User: The target is large ribosomal subunit protein bL17 from Synechococcus sp.: MRHRRRTPHLNKPADQRKALMRALTTALLREGRITTTKARAKAIRATTEKMITLAKDGSLAARRQALAYIYDKELVRSLFEQAPERYRDRPGGYTRILRTVRRRGDGAEMAVIELV

The starting binder is a nanobody: QVQLVETGGGLVQPGGSLRLSCTASGFTLNNSGKRWVRQAPGKGLEWLSGIYPSGDTTTYADSVKGRFTISRDNAKNTLYLQMNSLQPDDTAVYFCAAVGYDFDLGRYSRSVGGYWGQGTQVTVSS

Where does it sit?

Expert: Its CDR3 loop follows the target strand around Thr35 and reaches the helix bearing Leu20 to Ala27. CDR1 and CDR2 meet target Glu31 and the helical surface from Leu75 to Arg86. Numbering is sequential along each chain, with no antibody scheme. All structures and binding outcomes here are computed, not measured.

User: What happens with asparagine in place of the binder's Val99 and tyrosine in place of Asp104?

Expert: This design underperforms the start in silico. Val99 originally rests against target Arg33, while Asp104 forms salt bridges with target Arg40 and Arg103. Losing that charge may hurt, but the replacements come together and the variant has no reliable placement.

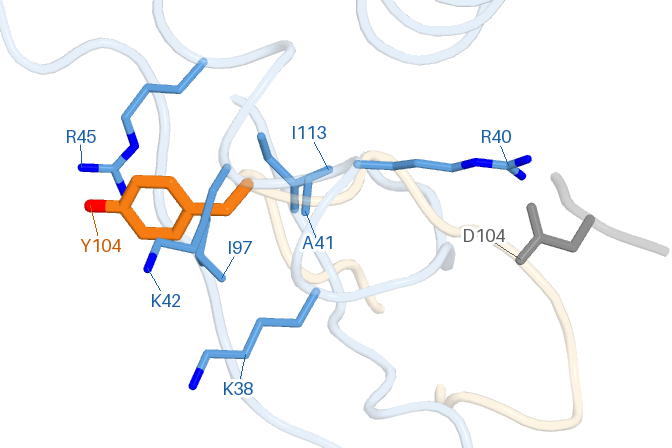
Tyrosine (orange) in place of Asp104 (gray), overlaid on the earlier pose near target Lys38, Arg40 and Lys42 (blue). Here and below, any dashes link polar atoms that lie close in one sampled model; the text counts only contacts that most of the models share.

User: And lysine in place of Tyr52, with valine in place of Tyr101?

Expert: The pair comes out behind in the prediction. Tyr52 lies against target Arg30 and Leu75, and Tyr101 against target Glu31 and Ile34. Both rings disappear, and where the new side chains settle is uncertain.

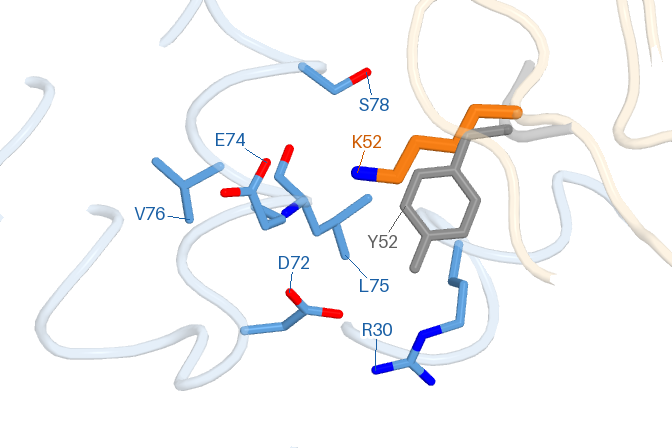
Lysine in place of Tyr52, overlaid on the earlier pose near target Arg30, Asp72 and Leu75.

User: What about asparagine in place of Phe103?

Expert: It underperforms in silico. Phe103 covers a hydrophobic patch of target Leu20, Ala23, Leu24 and Ala27. No dependable pose emerges, but a small polar amide is probably a poor match for that surface.

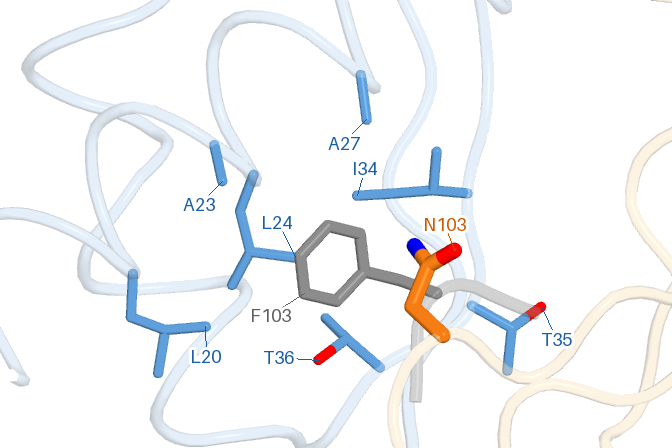
Asparagine in place of Phe103, with target Leu20, Ala23, Leu24 and Ala27.

User: Glycine in place of Ser54, plus proline in place of Gly113?

Expert: The prediction puts this design behind. Ser54 touches target Leu79, and the Gly113 backbone hydrogen-bonds to target Arg33. Proline restricts the backbone and lacks an amide hydrogen, so it could disturb that arrangement, though the new geometry is unresolved and either replacement may matter.

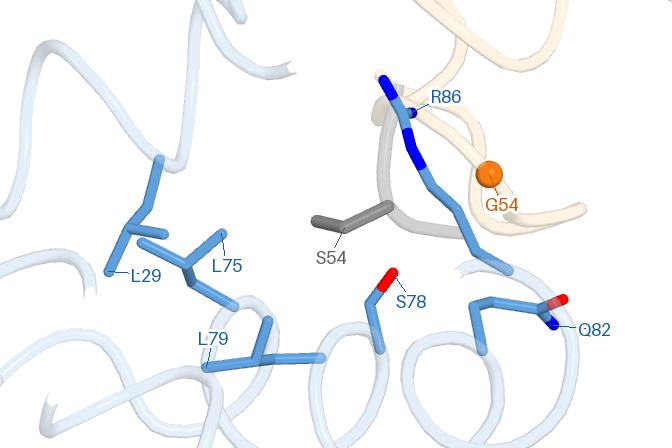
Glycine in place of Ser54, with target Ser78 and Leu79.

User: How does arginine in place of Tyr108 fare?

Expert: It comes out behind computationally. Tyr108 both leans on and hydrogen-bonds to target Glu31. Arginine offers a complementary charge, yet the variant cannot be placed confidently, suggesting that charge is no substitute for the ring and hydroxyl.

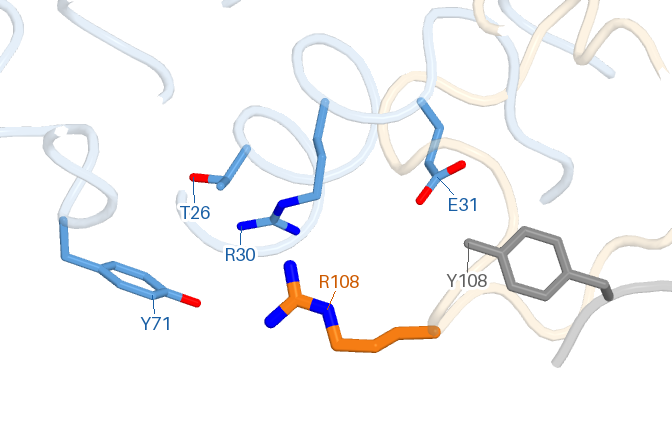
Arginine in place of Tyr108, overlaid on the earlier pose near target Arg30 and Glu31.

User: And lysine in place of Thr57, with asparagine in place of Asp104?

Expert: This underperforms in silico, so the start remains the baseline. Thr57 only grazes target Glu74, Arg77 and Ser78. Asparagine resembles Asp104 in shape but cannot form its salt bridges. That is a plausible cost, although the pose is uncertain and lysine may contribute.

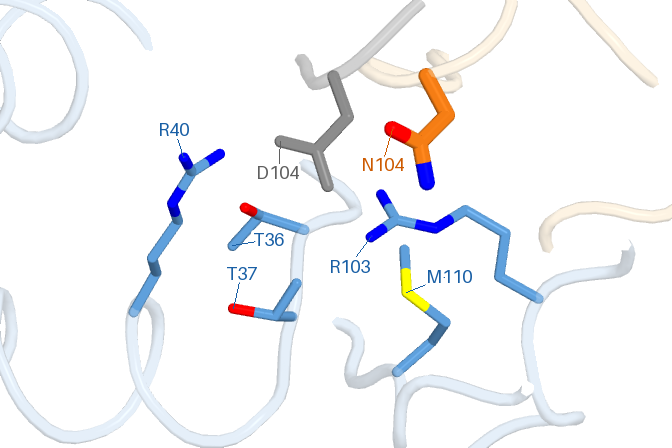
Asparagine in place of Asp104, overlaid on the earlier pose near target Thr36, Arg40 and Arg103.

User: What does glycine in place of Val99 do?

Expert: It outperforms the start in silico and becomes the baseline. Packing against target Arg33 dwindles to a glancing touch, and binder Asn31 leaves target Val116. These contacts do not explain the gain.

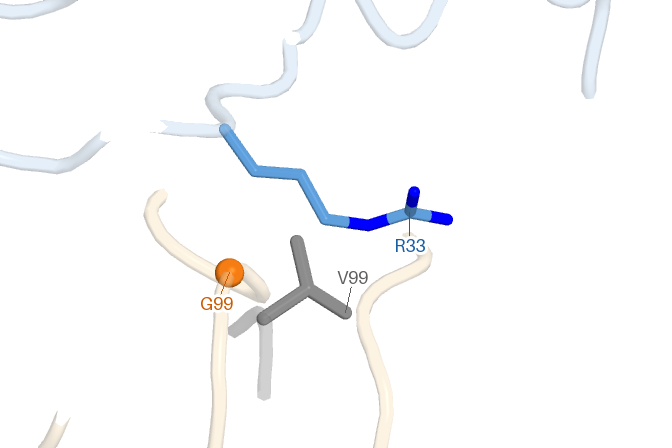
Glycine in place of Val99, beside target Arg33.

User: Phenylalanine in place of Ser54?

Expert: This comes out ahead in the prediction and is carried forward. In the baseline, serine hydrogen-bonds to target Ser78. Phenylalanine instead nestles among target Ser78, Leu79, Gln82, Arg86, Tyr87 and Leu115, probably filling a partly hydrophobic hollow, while binder Thr57 picks up a hydrogen bond to target Ser78.

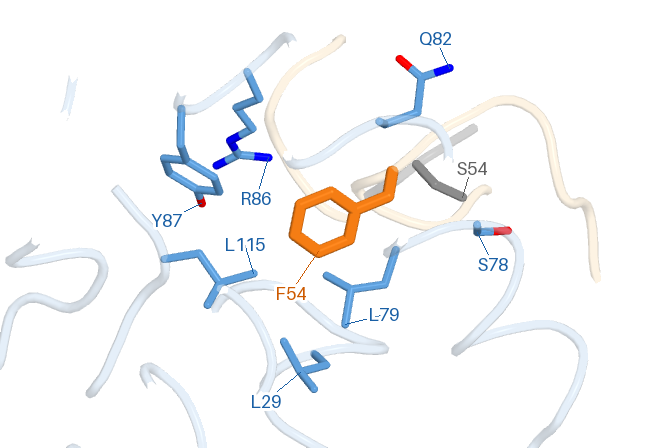
Phenylalanine in place of Ser54, with target Leu79, Gln82, Tyr87 and Leu115.

User: What about glutamine in place of Gly99 and leucine in place of Gly114?

Expert: Together they underperform the baseline in silico. Both glycines skim target Arg33; glutamine does no more, and leucine finds no lasting contact. Binder Tyr52 also loses target Asp72 and Leu75, and Asn31 its hydrogen bond to target Arg86, so the added bulk may shift the binder.

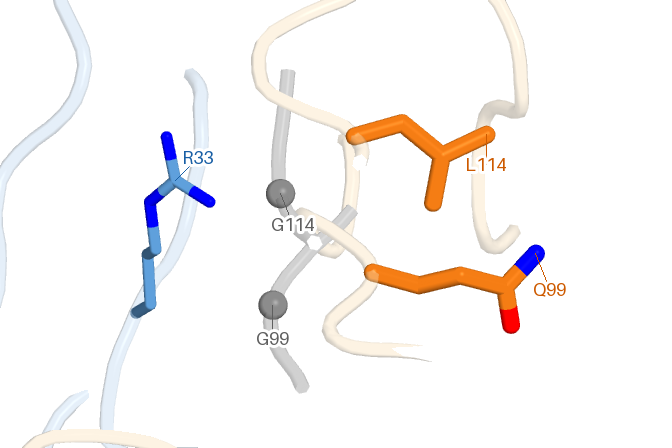
Glutamine in place of Gly99 and leucine in place of Gly114, with target Arg33.

User: And asparagine in place of Tyr52?

Expert: The prediction is about level, and the baseline keeps tyrosine. Packing against target Arg30 and Leu75 and a hydrogen bond to Asp72 give way to a hydrogen bond with target Ser78. The ring appears dispensable in this setting.

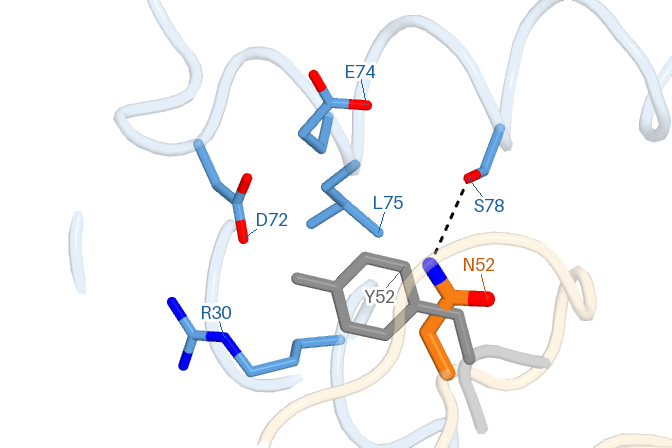
Asparagine in place of Tyr52, with target Arg30, Asp72, Leu75 and Ser78.

User: Tyrosine in place of Asn31?

Expert: It roughly ties in silico and is not kept. The backbone hydrogen bond to target Arg86 persists, and the ring adds packing there, so extra contact need not improve a design.

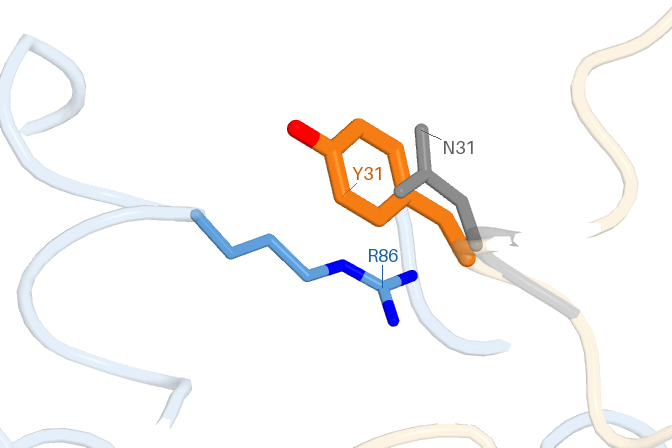
Tyrosine in place of Asn31, beside target Arg86.

User: How about glutamate in place of Tyr101 and aspartate in place of Val112?

Expert: This design comes out far behind in the prediction. Both positions keep their backbone hydrogen bonds to target Thr35, but their packing against target Glu31, Ile34 and Thr35 goes. Glu101 gains a salt bridge to target Arg30 while sitting close to the target's negative Glu31. Repulsion and lost packing probably outweigh that bridge.

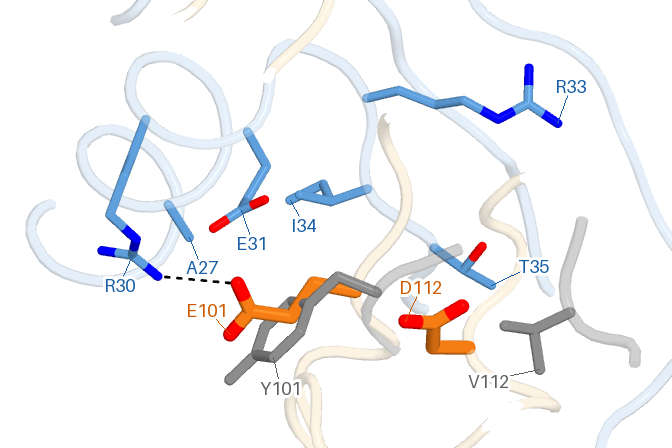
Glutamate in place of Tyr101 and aspartate in place of Val112, with target Arg30, Glu31, Ile34 and Thr35.

User: Valine in place of Pro53, with glutamate in place of Asp104?

Expert: The pair outperforms in silico, and both join the baseline. Valine has the amide hydrogen proline lacks, and its backbone bonds to that of target Arg30, whereas proline's bonds to target Arg86. The longer Glu104 keeps target Thr36 and the Arg40 salt bridge, adding packing against Thr37 and Arg40, though the bridge to target Arg103 is absent here. Either replacement could supply the gain.

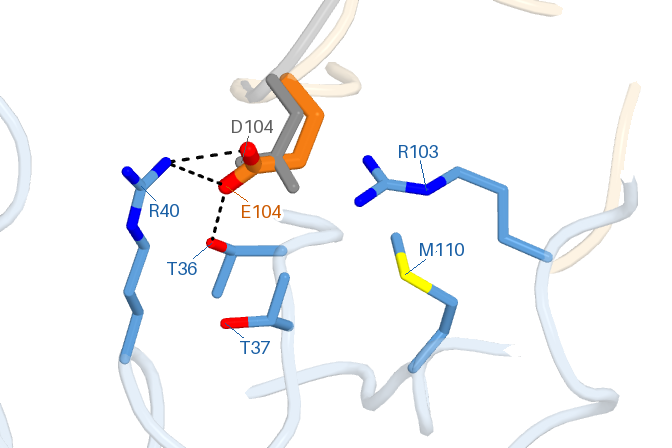
Glutamate in place of Asp104, with target Thr36, Thr37, Arg40 and Arg103.

User: And tyrosine in place of Ser32, with glycine in place of Val112?

Expert: The prediction puts this design ahead, making it the baseline. Ser32 hardly reaches target Glu31, whereas tyrosine lies against target Arg33. Gly112 preserves the backbone hydrogen bond to target Thr35, and binder Arg35 regains a salt bridge to target Glu31 that the previous baseline lacks. The replacements' contributions cannot be separated.

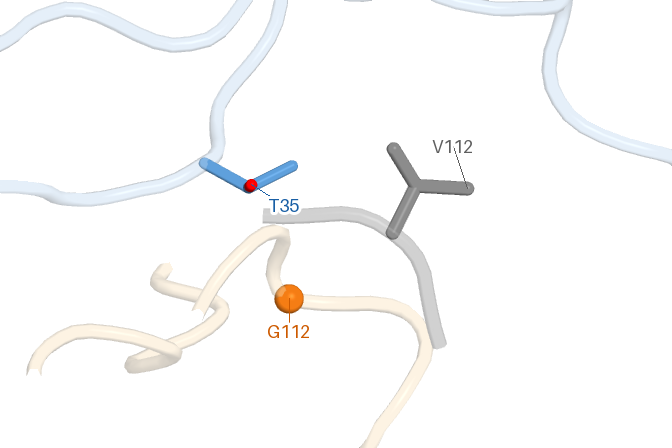
Glycine in place of Val112 beside target Thr35, with the old binder overlaid on the new pose.

User: What does tyrosine in place of Glu104 do?

Expert: It underperforms by a wide margin in silico. In this baseline, glutamate hydrogen-bonds to target Thr36 and bridges both Arg40 and Arg103. Tyrosine merely rests against target Arg103, suggesting that this positive patch wants an acid.

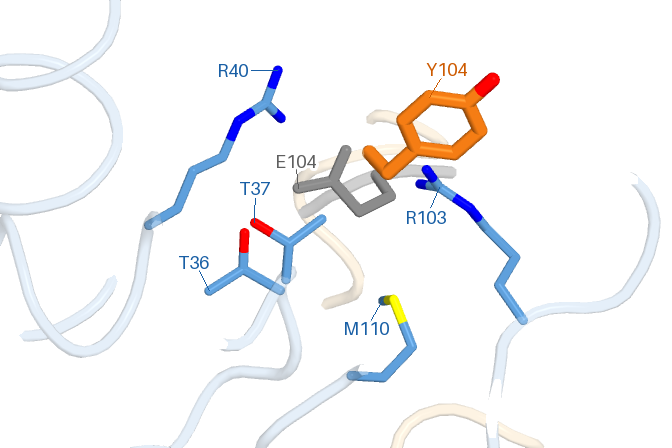
Tyrosine in place of Glu104, with target Thr36, Arg40 and Arg103.

User: Glutamate in place of Gly33, plus valine in place of Phe54?

Expert: They come out far behind computationally. Glu33 keeps the backbone bond to target Glu31 but brings like charges together, and binder Arg35 loses its salt bridge there. Valine reaches target Leu29 and Leu75 but gives up Gln82, Ala83, Tyr87 and Leu115. Both repulsion and poorer filling may contribute.

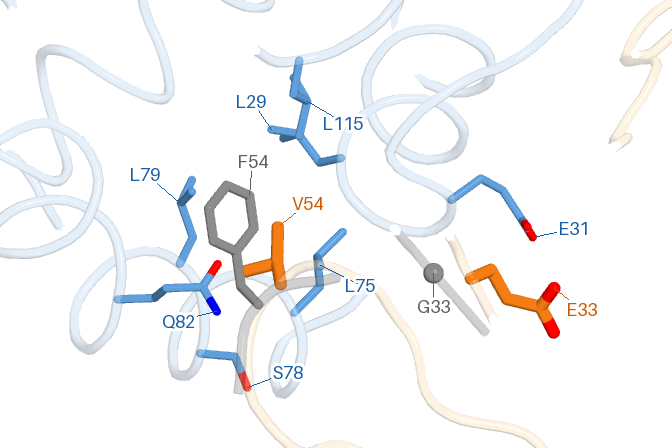
Valine in place of Phe54 and glutamate in place of Gly33, with target Glu31, Leu79 and Leu115.

User: And alanine in place of Val53, with aspartate in place of Glu104?

Expert: This design underperforms the baseline in silico. The hydrogen bonds and salt bridges at both positions survive, but alanine loses packing against target Arg30 and Gly32, and aspartate against target Thr36, Thr37 and Arg40. The smaller side chains seem to fit less snugly.

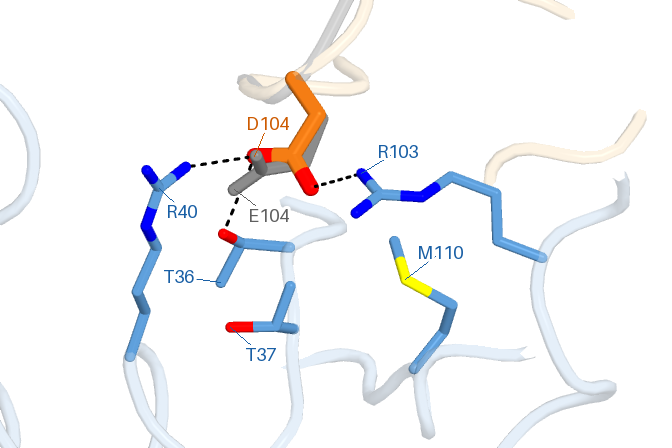
Aspartate in place of Glu104, with target Thr36, Thr37, Arg40 and Arg103.

User: Which design is best overall?

Expert: The one carrying Tyr32, Val53, Phe54, Gly99, Glu104 and Gly112, which comes out far ahead of the start and has a confidently predicted interface: QVQLVETGGGLVQPGGSLRLSCTASGFTLNNYGKRWVRQAPGKGLEWLSGIYVFGDTTTYADSVKGRFTISRDNAKNTLYLQMNSLQPDDTAVYFCAAGGYDFELGRYSRSGGGYWGQGTQVTVSS

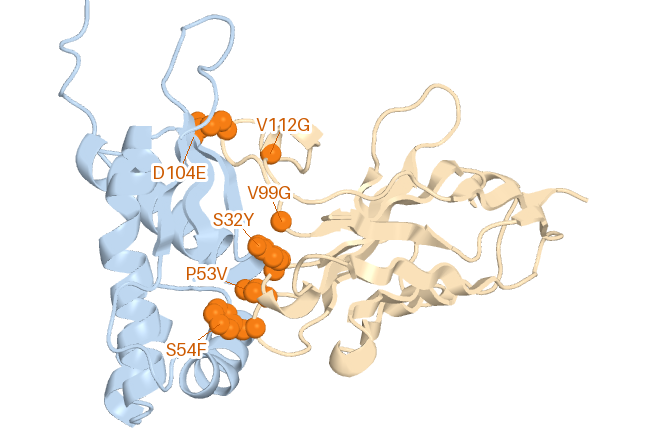
The final complex, with the target pale blue, the binder pale orange and side chains that differ from the start as orange spheres.

User: What does this target want from a binder?

Expert: The predictions favor aromatic side chains on its hydrophobic surfaces: binder Phe103 against target Leu20 and Leu24, and Phe54 against target Leu79, Tyr87 and Leu115. They favor an acid at binder position 104, facing target Arg40 and Arg103, with glutamate preferred when paired with Val53.

Around target Glu31, the preferred design presents Tyr101, Tyr108 and Arg35, while backbone hydrogen bonds run to target Arg30, Glu31, Arg33 and Thr35. Glycine suits binder position 99, and positions 31 and 52 tolerate some variation.

The predictions argue against acids beside target Glu31, an uncharged residue at binder position 104, and small side chains at 54 or 103. Proline at 113 and leucine at 114 are also suspect, though each appears only alongside another replacement.